# Swapping interface residues in an antibody Fv against SixA

The target is the phosphohistidine phosphatase SixA from a Planctomycetota bacterium, and the binder is an antibody Fv.

Target sequence: MTGHSGIGAARIPHGEADGLATPVPRLHGHVSTRWQGAIMQVYLVRHAIAAPREAGFVDDAARELTPIGMKKMRRNAEALRRLGVALDEVWTSPLVRARQTAEILAQGLGGKSPVKVVAALEPGGTFEDLRARLAGHARLSAVALVGHEPGMSELAGFLTGAGRSLMFRFKKGAVALMEIDDFSSPVRGELCWFLTPKMMGLMAGR

Starting design: VH: QVQLVQSGAEVKKPGASVKVSCKASGYISTNDDIHWVRQAPGQGLEWMGEIGLGYGGTNYNEKFKSRVTMTRDTSTSTVYMELSSLRSEDTAVYYCARENKSFILDLWGQGTTVTVSS VL: DIQMTQSPSSLSASVGDRVTITCRASQGVKSSLAWYQQKPGKAPKLLIYSASKLQTGVPSRFSGSGSGTDFTFTISSLQPEDIATYYCQQYLILPYTFGQGTKLEIK

Predicted starting complex, target first:
């Protein structure tokens, strides 16, 4: 699926009713400078706050988001919506906490983006497996990848070409945007921004 | 019951266009992608492209990109594939198929026979 | 595009025989490979996904294995209703591509 939907010159209004807000500028700085239009926006998302691992717990894959984790992720999705983020697809780790995060994100951005399960996003997944699938879908304009630490930090390093030299720290629910025009190895994408949950909370007008 | 039901057989002359419909009945998520695959007589399966039922974004196989258009009507849960400038080698059965969350074509329509003859 | 090559193009076997069909991808597709059964006049039916996982409702005599470029589809004990053409398909890289098919006949 390739779409040009939603990435245009969207306004990001201040959402609170106090009436003092100045409209933020449109997110126009992410327009591709390449005349061939082959840039994919890749959003790296760490799953939101999940239930802690308990003694005797036998199925880590089934651990769910906490109620507060779900609430905070809805606020993060609202912040992203106000930034004008539009996604063609959301790809997620098969683990429950990641799938729940992906569904909340997709719903908060309009509910029209397919959520797909990609095994390479689970803990221990390899960068090459993910790169191959991204390369096979490079005609998509915008995709979110929902996964885990340290996998998200490692992925950011590999997608920028910095490898393990890049020191990122994704808090639960944090989001980074990469722009990538060539998925051949080595990938050398551009980090456009990185938003912490605290930043997104302030943007959504908690 | 989830089903994909396609429009009936078509006979066309070279140079004409054909528009095949594919209606999702039962529950199909508005987030699902619908793909089109064709099969010429006695031949294998050839992927033509895809469209997001809810999102509307399309991807076309480069072989068909200049002649194919895929559209959808969300109110009727129907997608359409239109192929223009038909040639005799476009004679085939045209299938729609749903892509599930794991990128797998797990539900197929019954097929629509299109015959192009002078 | 990734070319998918099946072998053999056709085969005949007796009820109860073990049947093996191979599929080779021109580039690695990891485990993103499906097997379909198509009976005359019908749409393809998914049997195997992720190279080796059985679709719900598919008899256990069907199995698949492999990864990367080389894949195998097996019917452990051929039944009369298994007369069909079988296709492999990669779904890692667009355009999705299918093998040319293997026509299976029963003696």
């Amino acid at each position: 699926m390739t779409g040009h939907s939603g990435i245009g010159a969207a306004r990001i209004p201040h959402g609170e009713a106090d009436g003092l807000a100045t409209p933020v500028p449109r997110l126009h700085g992410h327009v591709s400078t390449r005349w061939q239009g082959a840039i994919m926006q890749v959003y790296l998302v760490r799953h939101a706050i999940a239930a802690p691992r308990e003694a005797g717990f036998v199925d880590d894959a089934a651990r769910e988001l906490t109620p507060i984790g779900m609430k905070k992720m809805r606020r993060n999705a609202e912040a992203l919506r106000r930034l004008g983020v539009a996604l063609d697809e959301v790809w997620t780790s098969p683990l429950v906490r990641a799938r729940q995060t992906a569904e909340i994100l997709a719903q908060g951005l309009g509910g029209k983006s397919p959520v797909k399960v990609v095994a390479a996003l689970e803990p221990g997944g390899t960068f090459e497996d993910l790169r191959a699938r991204l390369a096979g879908h490079a005609r998509l304009s915008a995709v979110a990848l929902v996964g885990h630490e340290p996998g998200m930090s490692e992925l950011a390093g590999f997608l920028t070409g910095a490898g393990r030299s890049l020191m990122f720290r994704f808090k639960k629910g944090a989001v980074a945007l990469m722009e990538i025009d060539d998925f051949s190895s080595p990938v050398r994408g551009e980090l456009c921004w990185f938003l912490t949950p605290k930043m997104m909370g302030l943007m959504a007008g908690r | 019951q989830v089903q994909l039901v396609q429009s009936g057989a078509e006979v066309k002359k070279p140079g004409a266009s054909v528009k095949v419909s594919c209606k999702a009945s039962g529950y199909i998520s508005t987030n699902d992608d619908i793909h089109w695959v064709r099969q010429a007589p006695g031949q294998g399966l050839e992927w033509m492209g895809e469209i997001g039922l809810g999102y509307g974004g399309t991807n076309y196989n480069e072989k068909f990109k200049s002649r194919v258009t895929m559209t959808r009507d969300t109110s009727t849960s129907t997608v359409y594939m239109e192929l223009s400038s038909l040639r005799s080698e476009d004679t085939a059965v045209y299938y729609c198929a749903r892509e599930n969350k794991s990128f797998i074509l797990d539900l197929w329509g019954q097929g629509t026979t299109v015959t192009v003859s002078s | 595009d990734i070319q998918m090559t099946q072998s053999p193009s056709s085969l005949s076997a007796s009820v109860g025989d073990r049947v093996t069909i191979t599929c080779r991808a021109s580039q690695g597709v990891k485990s993103s490979l499906a097997w379909y059964q198509q009976k005359p006049g019908k749409a393809p039916k998914l049997l195997i996904y992720s190279a080796s996982k059985l679709q719900t409702g598919v008899p256990s005599r069907f199995s698949g294995s492999g990864s990367g470029t080389d894949f195998t589809f097996t019917i452990s004990s051929l039944q009369p209703e298994d007369i069909a053409t079988y296709y492999c398909q990669q779904y890692l890289i667009l355009p999705y591509t299918f093998g040319q098919g293997t026509k299976l006949e029963i003696k």

All structures and binding effects described here are computed predictions, not laboratory measurements. Binder residues carry H: (heavy chain) or L: (light chain), and unprefixed residues belong to the target. Numbering runs sequentially along each chain, without an antibody numbering scheme.

In the starting pose, H:Phe103 of CDR-H3 rests against Trp91, Lys116, Val118, Arg133 and His137. H:Asp33 and H:Glu99 form salt bridges with Lys116, though both lie near the like-charged Glu89. The light chain meets the helix that includes Asp129, Arg133 and Gly136. This design is the initial running best.

## Round 1: H:Gly54Tyr

H:Gly54, in CDR-H2, only grazes the loop residue Lys112. The H:Gly54Tyr form of the binder is predicted to grip the target far less tightly, and is dropped. No reliable pose emerges. A bulky ring may not fit here, or the loop may need glycine's backbone freedom.

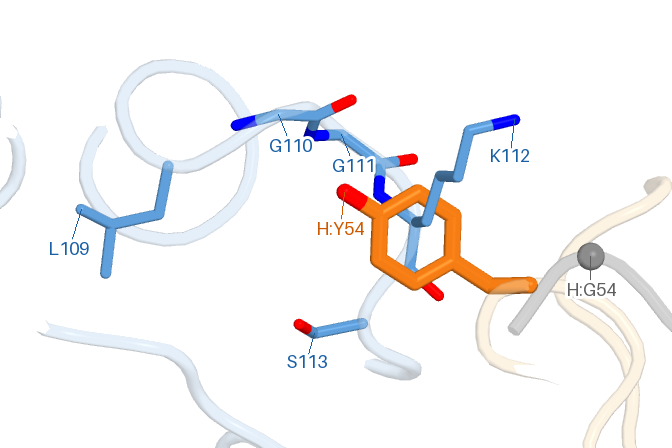
H:Gly54Tyr overlaid on the earlier pose near Gly111, Lys112 and Ser113, with the old side chain gray, the new one orange and target residues blue. Each close-up shows one of several predicted models, with close polar atoms joined by dashes; the text counts only contacts that most of the models share.

## Round 2: H:Lys101Leu

H:Lys101, in CDR-H3, forms a salt bridge with Glu103 and a backbone-to-backbone hydrogen bond with the strand residue Val117. Bearing H:Lys101Leu, the binder is expected to bind much less strongly, so the running best stands. The variant cannot be placed with confidence. A purely hydrophobic side chain probably suits these charged surroundings poorly.

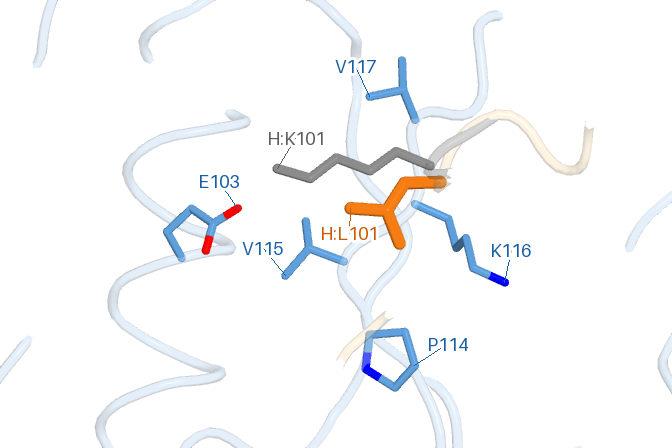
H:Lys101Leu overlaid on the earlier pose near Glu103, Lys116 and Val117.

## Round 3: H:Lys101Glu

The same lysine, paired with Glu103, now has its charge reversed. The swap under evaluation is H:Lys101Glu, and the result is a tighter predicted binder than the running best. It is carried forward.

The glutamate keeps the backbone bond to Val117, lies against that residue and forms a salt bridge with Arg99. The pose shifts: H:Tyr55 gains a backbone hydrogen bond with Lys112, while L:Lys30 stops packing against Asp129. The gain may come from the new charge pairing, the closer fit along the strand, or both.

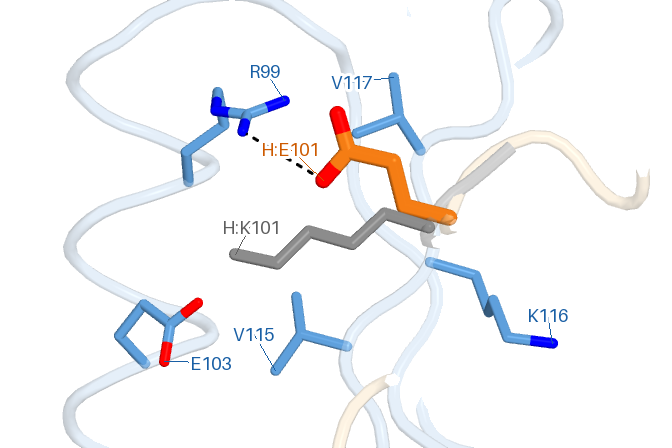
H:Lys101Glu with Arg99, Glu103 and Val117.

## Round 4: L:Leu94Ser

L:Leu94, in CDR-L3, shares a backbone hydrogen bond with Gly136. It seems that L:Leu94Ser, placed in the running best, is highly unfavorable to predicted binding, and leucine stays. No dependable pose results. Serine could make the same backbone bond, so the loss of nonpolar bulk is the likelier cause.

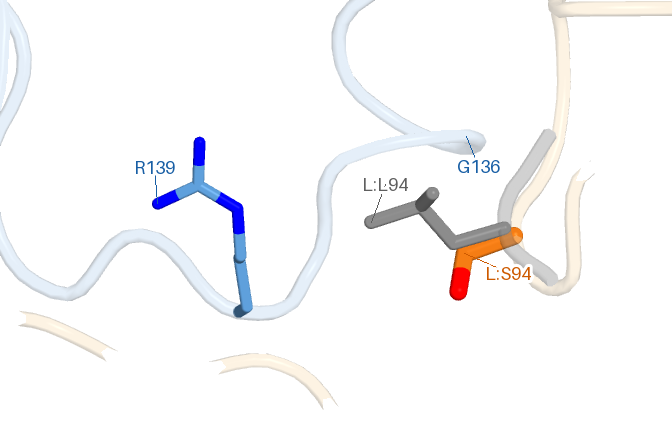
L:Leu94Ser overlaid on the earlier pose near Gly136 and Arg139.

## Round 5: H:Asn100Asp

H:Asn100, in CDR-H3, makes only glancing contact with Lys116. The H:Asn100Asp variant is a drop: it is modelled to bind far worse.

Aspartate engages Lys116 no more closely, while H:Tyr55 gains a hydrogen bond to Glu89 and packing against Glu89 and Pro114. These contacts do not explain the loss. Placing another acid between H:Glu99 and H:Glu101 may strain the loop.

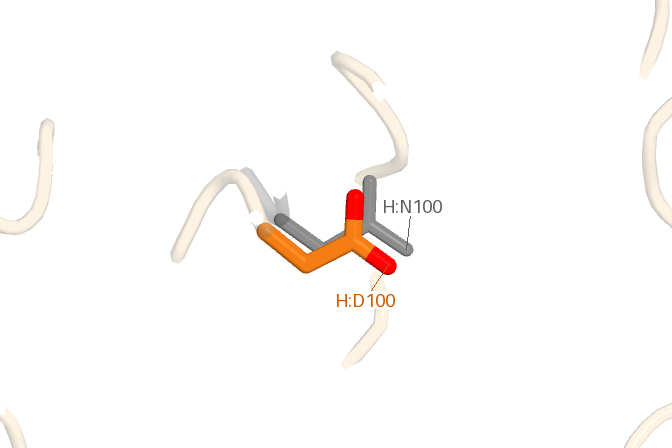
H:Asn100Asp, with no target residue close enough to draw.

## Round 6: L:Tyr96Phe

L:Tyr96, in CDR-L3, just brushes His137. The L:Tyr96Phe form is predicted to grip the target much less tightly, and is set aside. Its placement is uncertain. Only the hydroxyl is removed, which suggests that this group matters more than the faint contact implies.

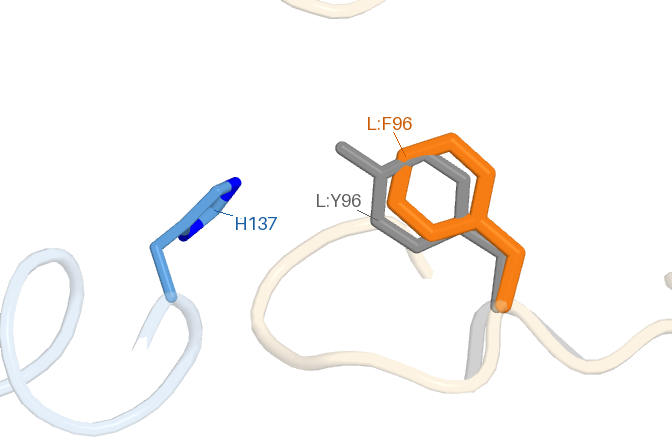
L:Tyr96Phe overlaid on the earlier pose beside His137.

## Round 7: H:Glu99Met

H:Glu99, in CDR-H3, forms a salt bridge with Lys116. With H:Glu99Met, the binder is computed to bind less strongly, so glutamate remains. Methionine finds no lasting target contact, although H:Tyr55 now leans on Pro114. Losing the charge pair is the likely cost.

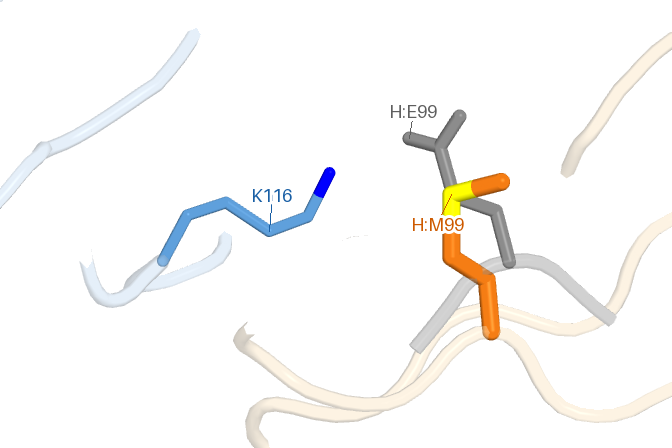
H:Glu99Met beside Lys116.

## Round 8: H:Tyr55Lys

H:Tyr55, in CDR-H2, rests on Asp88, hydrogen-bonds to it and shares a backbone bond with Lys112. Evaluating H:Tyr55Lys gives a tighter predicted binder than the running best, and the swap joins H:Lys101Glu.

The lysine hydrogen-bonds to the backbone of Leu87 and lies along Lys112, while H:Asn31 gains a hydrogen bond to the backbone of Gly111. A flexible, positive side chain plausibly suits this backbone site next to the acidic Asp88 and Glu89.

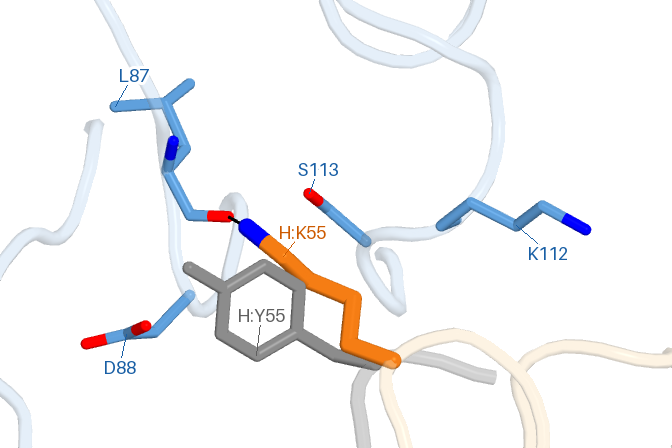
H:Tyr55Lys with Leu87, Asp88 and Lys112.

## Round 9: H:Gly54Tyr

H:Gly54 still only skims Lys112, but its neighbor is now H:Lys55. In this running best, H:Gly54Tyr appears strongly unfavorable to modelled binding and is discarded.

The ring settles against Lys112, Ser113 and Pro114, and the pose moves. H:Asn31 loses its contacts with Gly111, Lys112 and Ser113 and bonds to the Val115 backbone instead. H:Lys55 gains a salt bridge with Asp88, and L:Lys30 packs against Asp129 again. Tyrosine fares badly in both backgrounds, so the added contacts probably cannot repay the loss of glycine's small size or flexibility.

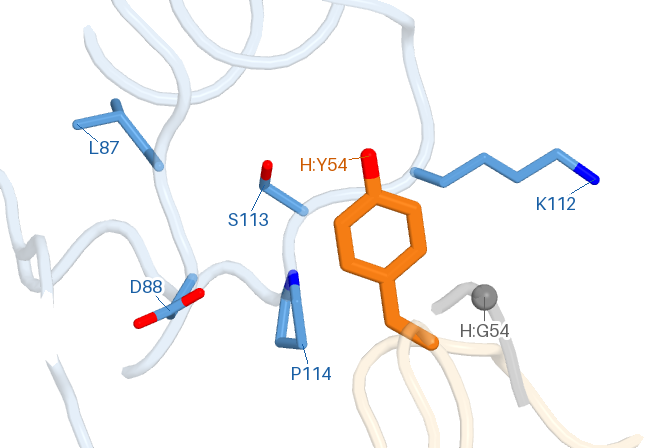
H:Gly54Tyr with Asp88, Lys112, Ser113 and Pro114.

## Round 10: H:Glu50Ser

H:Glu50, in CDR-H2, forms a salt bridge with the loop residue Arg139. The H:Glu50Ser variant is one to drop, with far worse predicted binding. It yields no trustworthy pose. Short, neutral serine presumably cannot stand in for an acid opposite the arginine.

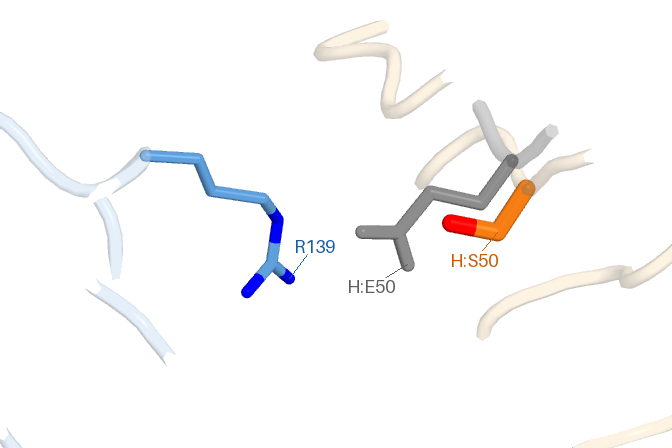
H:Glu50Ser beside Arg139.

## Round 11: L:Tyr96Arg

L:Tyr96 remains in marginal contact with His137. The L:Tyr96Arg form is expected to hold the target far less tightly, and tyrosine is retained. There is no reliable pose to explain why. Together with the phenylalanine result, this suggests that the position needs both ring and hydroxyl.

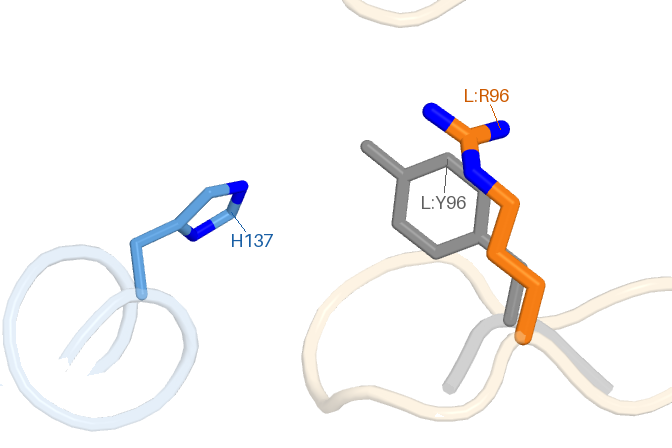
L:Tyr96Arg overlaid on the earlier pose beside His137.

## Round 12: H:Asp33Glu

H:Asp33, in CDR-H1, pairs with Lys116 while sitting near Glu89. Bearing H:Asp33Glu, the binder is predicted to bind much less strongly, and the swap is dropped.

Glutamate loses the salt bridge but stays near Glu89. H:Asn31 trades its contacts with Gly111, Lys112 and Ser113 for a bond to the Val115 backbone. The H:Asn100 backbone bonds to Lys116, and L:Lys30 packs against Asp129. The longer acid apparently keeps the repulsion while missing the attraction.

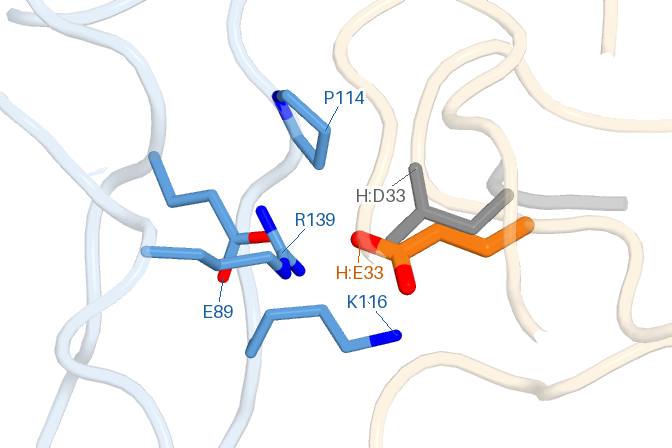
H:Asp33Glu with Glu89, Lys116 and Arg139.

## Round 13: L:Ser32Ala

L:Ser32, in CDR-L1, hydrogen-bonds to Arg133 on the helix. Placed in the running best, L:Ser32Ala seems very unfavorable to computed binding, so serine stays. No convincing pose is found. Alanine lacks only the hydroxyl, which points to that hydrogen bond as an anchor.

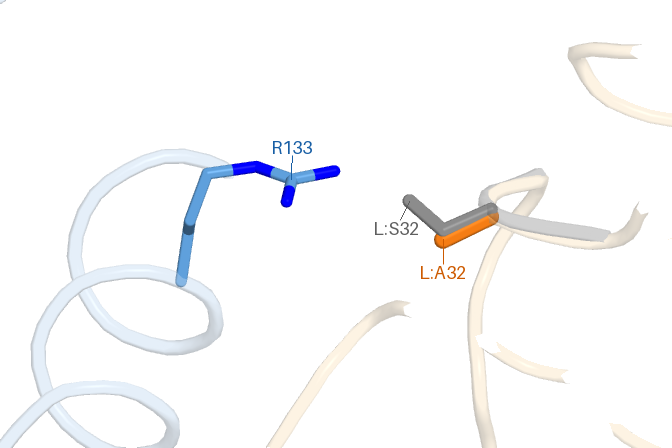
L:Ser32Ala overlaid on the earlier pose beside Arg133.

## Round 14: L:Leu94Pro

L:Leu94 has its backbone bond with Gly136 and by now also rests against His137 and Arg139. The L:Leu94Pro variant is a keeper: it is predicted to bind better and becomes the running best.

Proline, which has no backbone NH, gives up the hydrogen bond and sits against Gly136. The pose shifts, so that H:Asp33 gains a salt bridge with Arg139 and H:Glu50 packs against the same arginine. H:Asn31 exchanges its contacts with Gly111, Ser113 and Pro114 for a backbone bond with Lys112. The rigid, nonpolar ring may shape CDR-L3 in a way that lets Arg139 meet the heavy-chain acids.

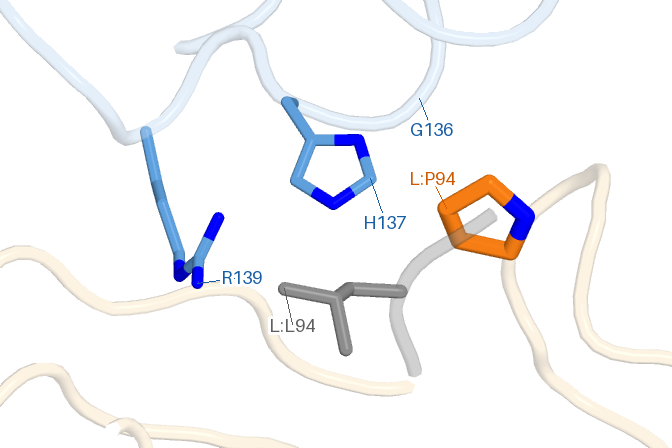
L:Leu94Pro with Gly136, His137 and Arg139.

## Round 15: L:Pro94Ala

L:Pro94 lies against Gly136. The swap being evaluated is L:Pro94Ala, and it gives a far looser predicted binder than the running best, which stands. The pose is unresolved. As with serine, a small side chain may offer too little nonpolar surface, and proline's rigidity is lost as well.

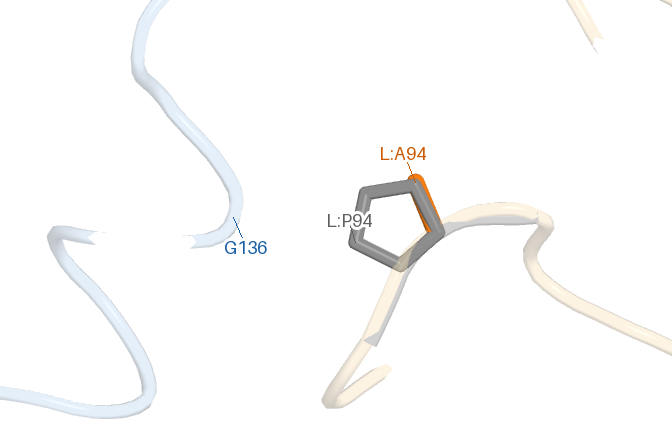
L:Pro94Ala overlaid on the earlier pose beside Gly136.

## Round 16: H:Asn31Tyr

H:Asn31, in CDR-H1, shares a backbone hydrogen bond with Lys112. The H:Asn31Tyr form is modelled to grip the target less tightly and is not kept.

Tyrosine leans on Lys112 without that bond, and H:Lys55 loses a hydrogen bond to Ser141. H:Glu101 regains its salt bridge with Arg99, which the running best no longer has, and H:Glu99 is no longer close to Glu89. The lost hydrogen bonds may outweigh these electrostatic gains.

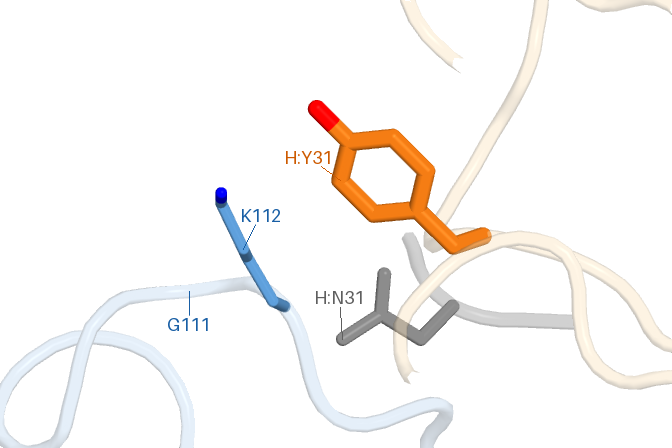
H:Asn31Tyr with Gly111 and Lys112.

## The overall best design

The best design is H:Tyr55Lys/H:Lys101Glu/L:Leu94Pro. It is predicted to bind far better than the start, and its interface is modelled with confidence.

Final sequence: VH: QVQLVQSGAEVKKPGASVKVSCKASGYISTNDDIHWVRQAPGQGLEWMGEIGLGKGGTNYNEKFKSRVTMTRDTSTSTVYMELSSLRSEDTAVYYCARENESFILDLWGQGTTVTVSS VL: DIQMTQSPSSLSASVGDRVTITCRASQGVKSSLAWYQQKPGKAPKLLIYSASKLQTGVPSRFSGSGSGTDFTFTISSLQPEDIATYYCQQYLIPPYTFGQGTKLEIK

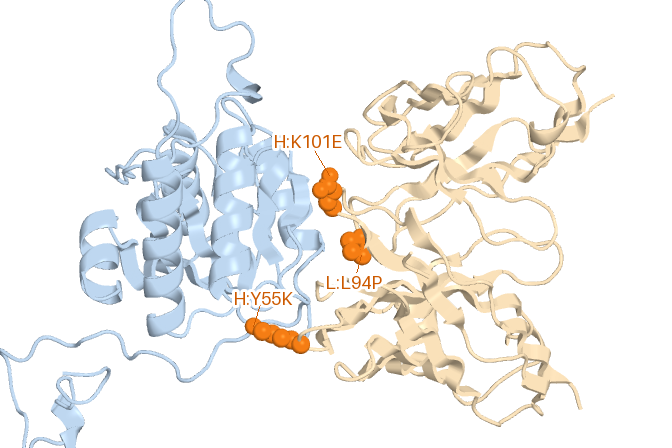
The whole final complex, with the target pale blue, the binder pale orange and the side chains that differ from the start as orange spheres.

## What this target wants from a binder

The predictions favor acids facing Lys116 and Arg139. H:Glu99 pairs with the lysine, H:Glu50 with the arginine, and the shorter H:Asp33 with both. Lysine is favored at H:55, where it ends up forming a salt bridge with Asp88 and a hydrogen bond to Ser141. Glutamate is favored at H:101, where its contacts with Val117 persist while the Arg99 pairing comes and goes. H:Phe103 covers the patch around Trp91 and Val118, though no swap tests it.

On the light chain, the predictions favor the hydroxyls of L:Ser32, which bonds to Arg133, and L:Tyr96, which bonds to the Gly136 backbone in the final pose. At L:94, proline is preferred to leucine.

The changes to avoid, as modelled, are removing those hydroxyls, shrinking L:94 to alanine or serine, neutralizing H:50 or H:99, and lengthening H:Asp33. Also disfavored are aspartate at H:100, leucine at H:101, arginine at L:96, and tyrosine at H:31 or H:54, where smaller residues appear to suit the target's Lys112 loop.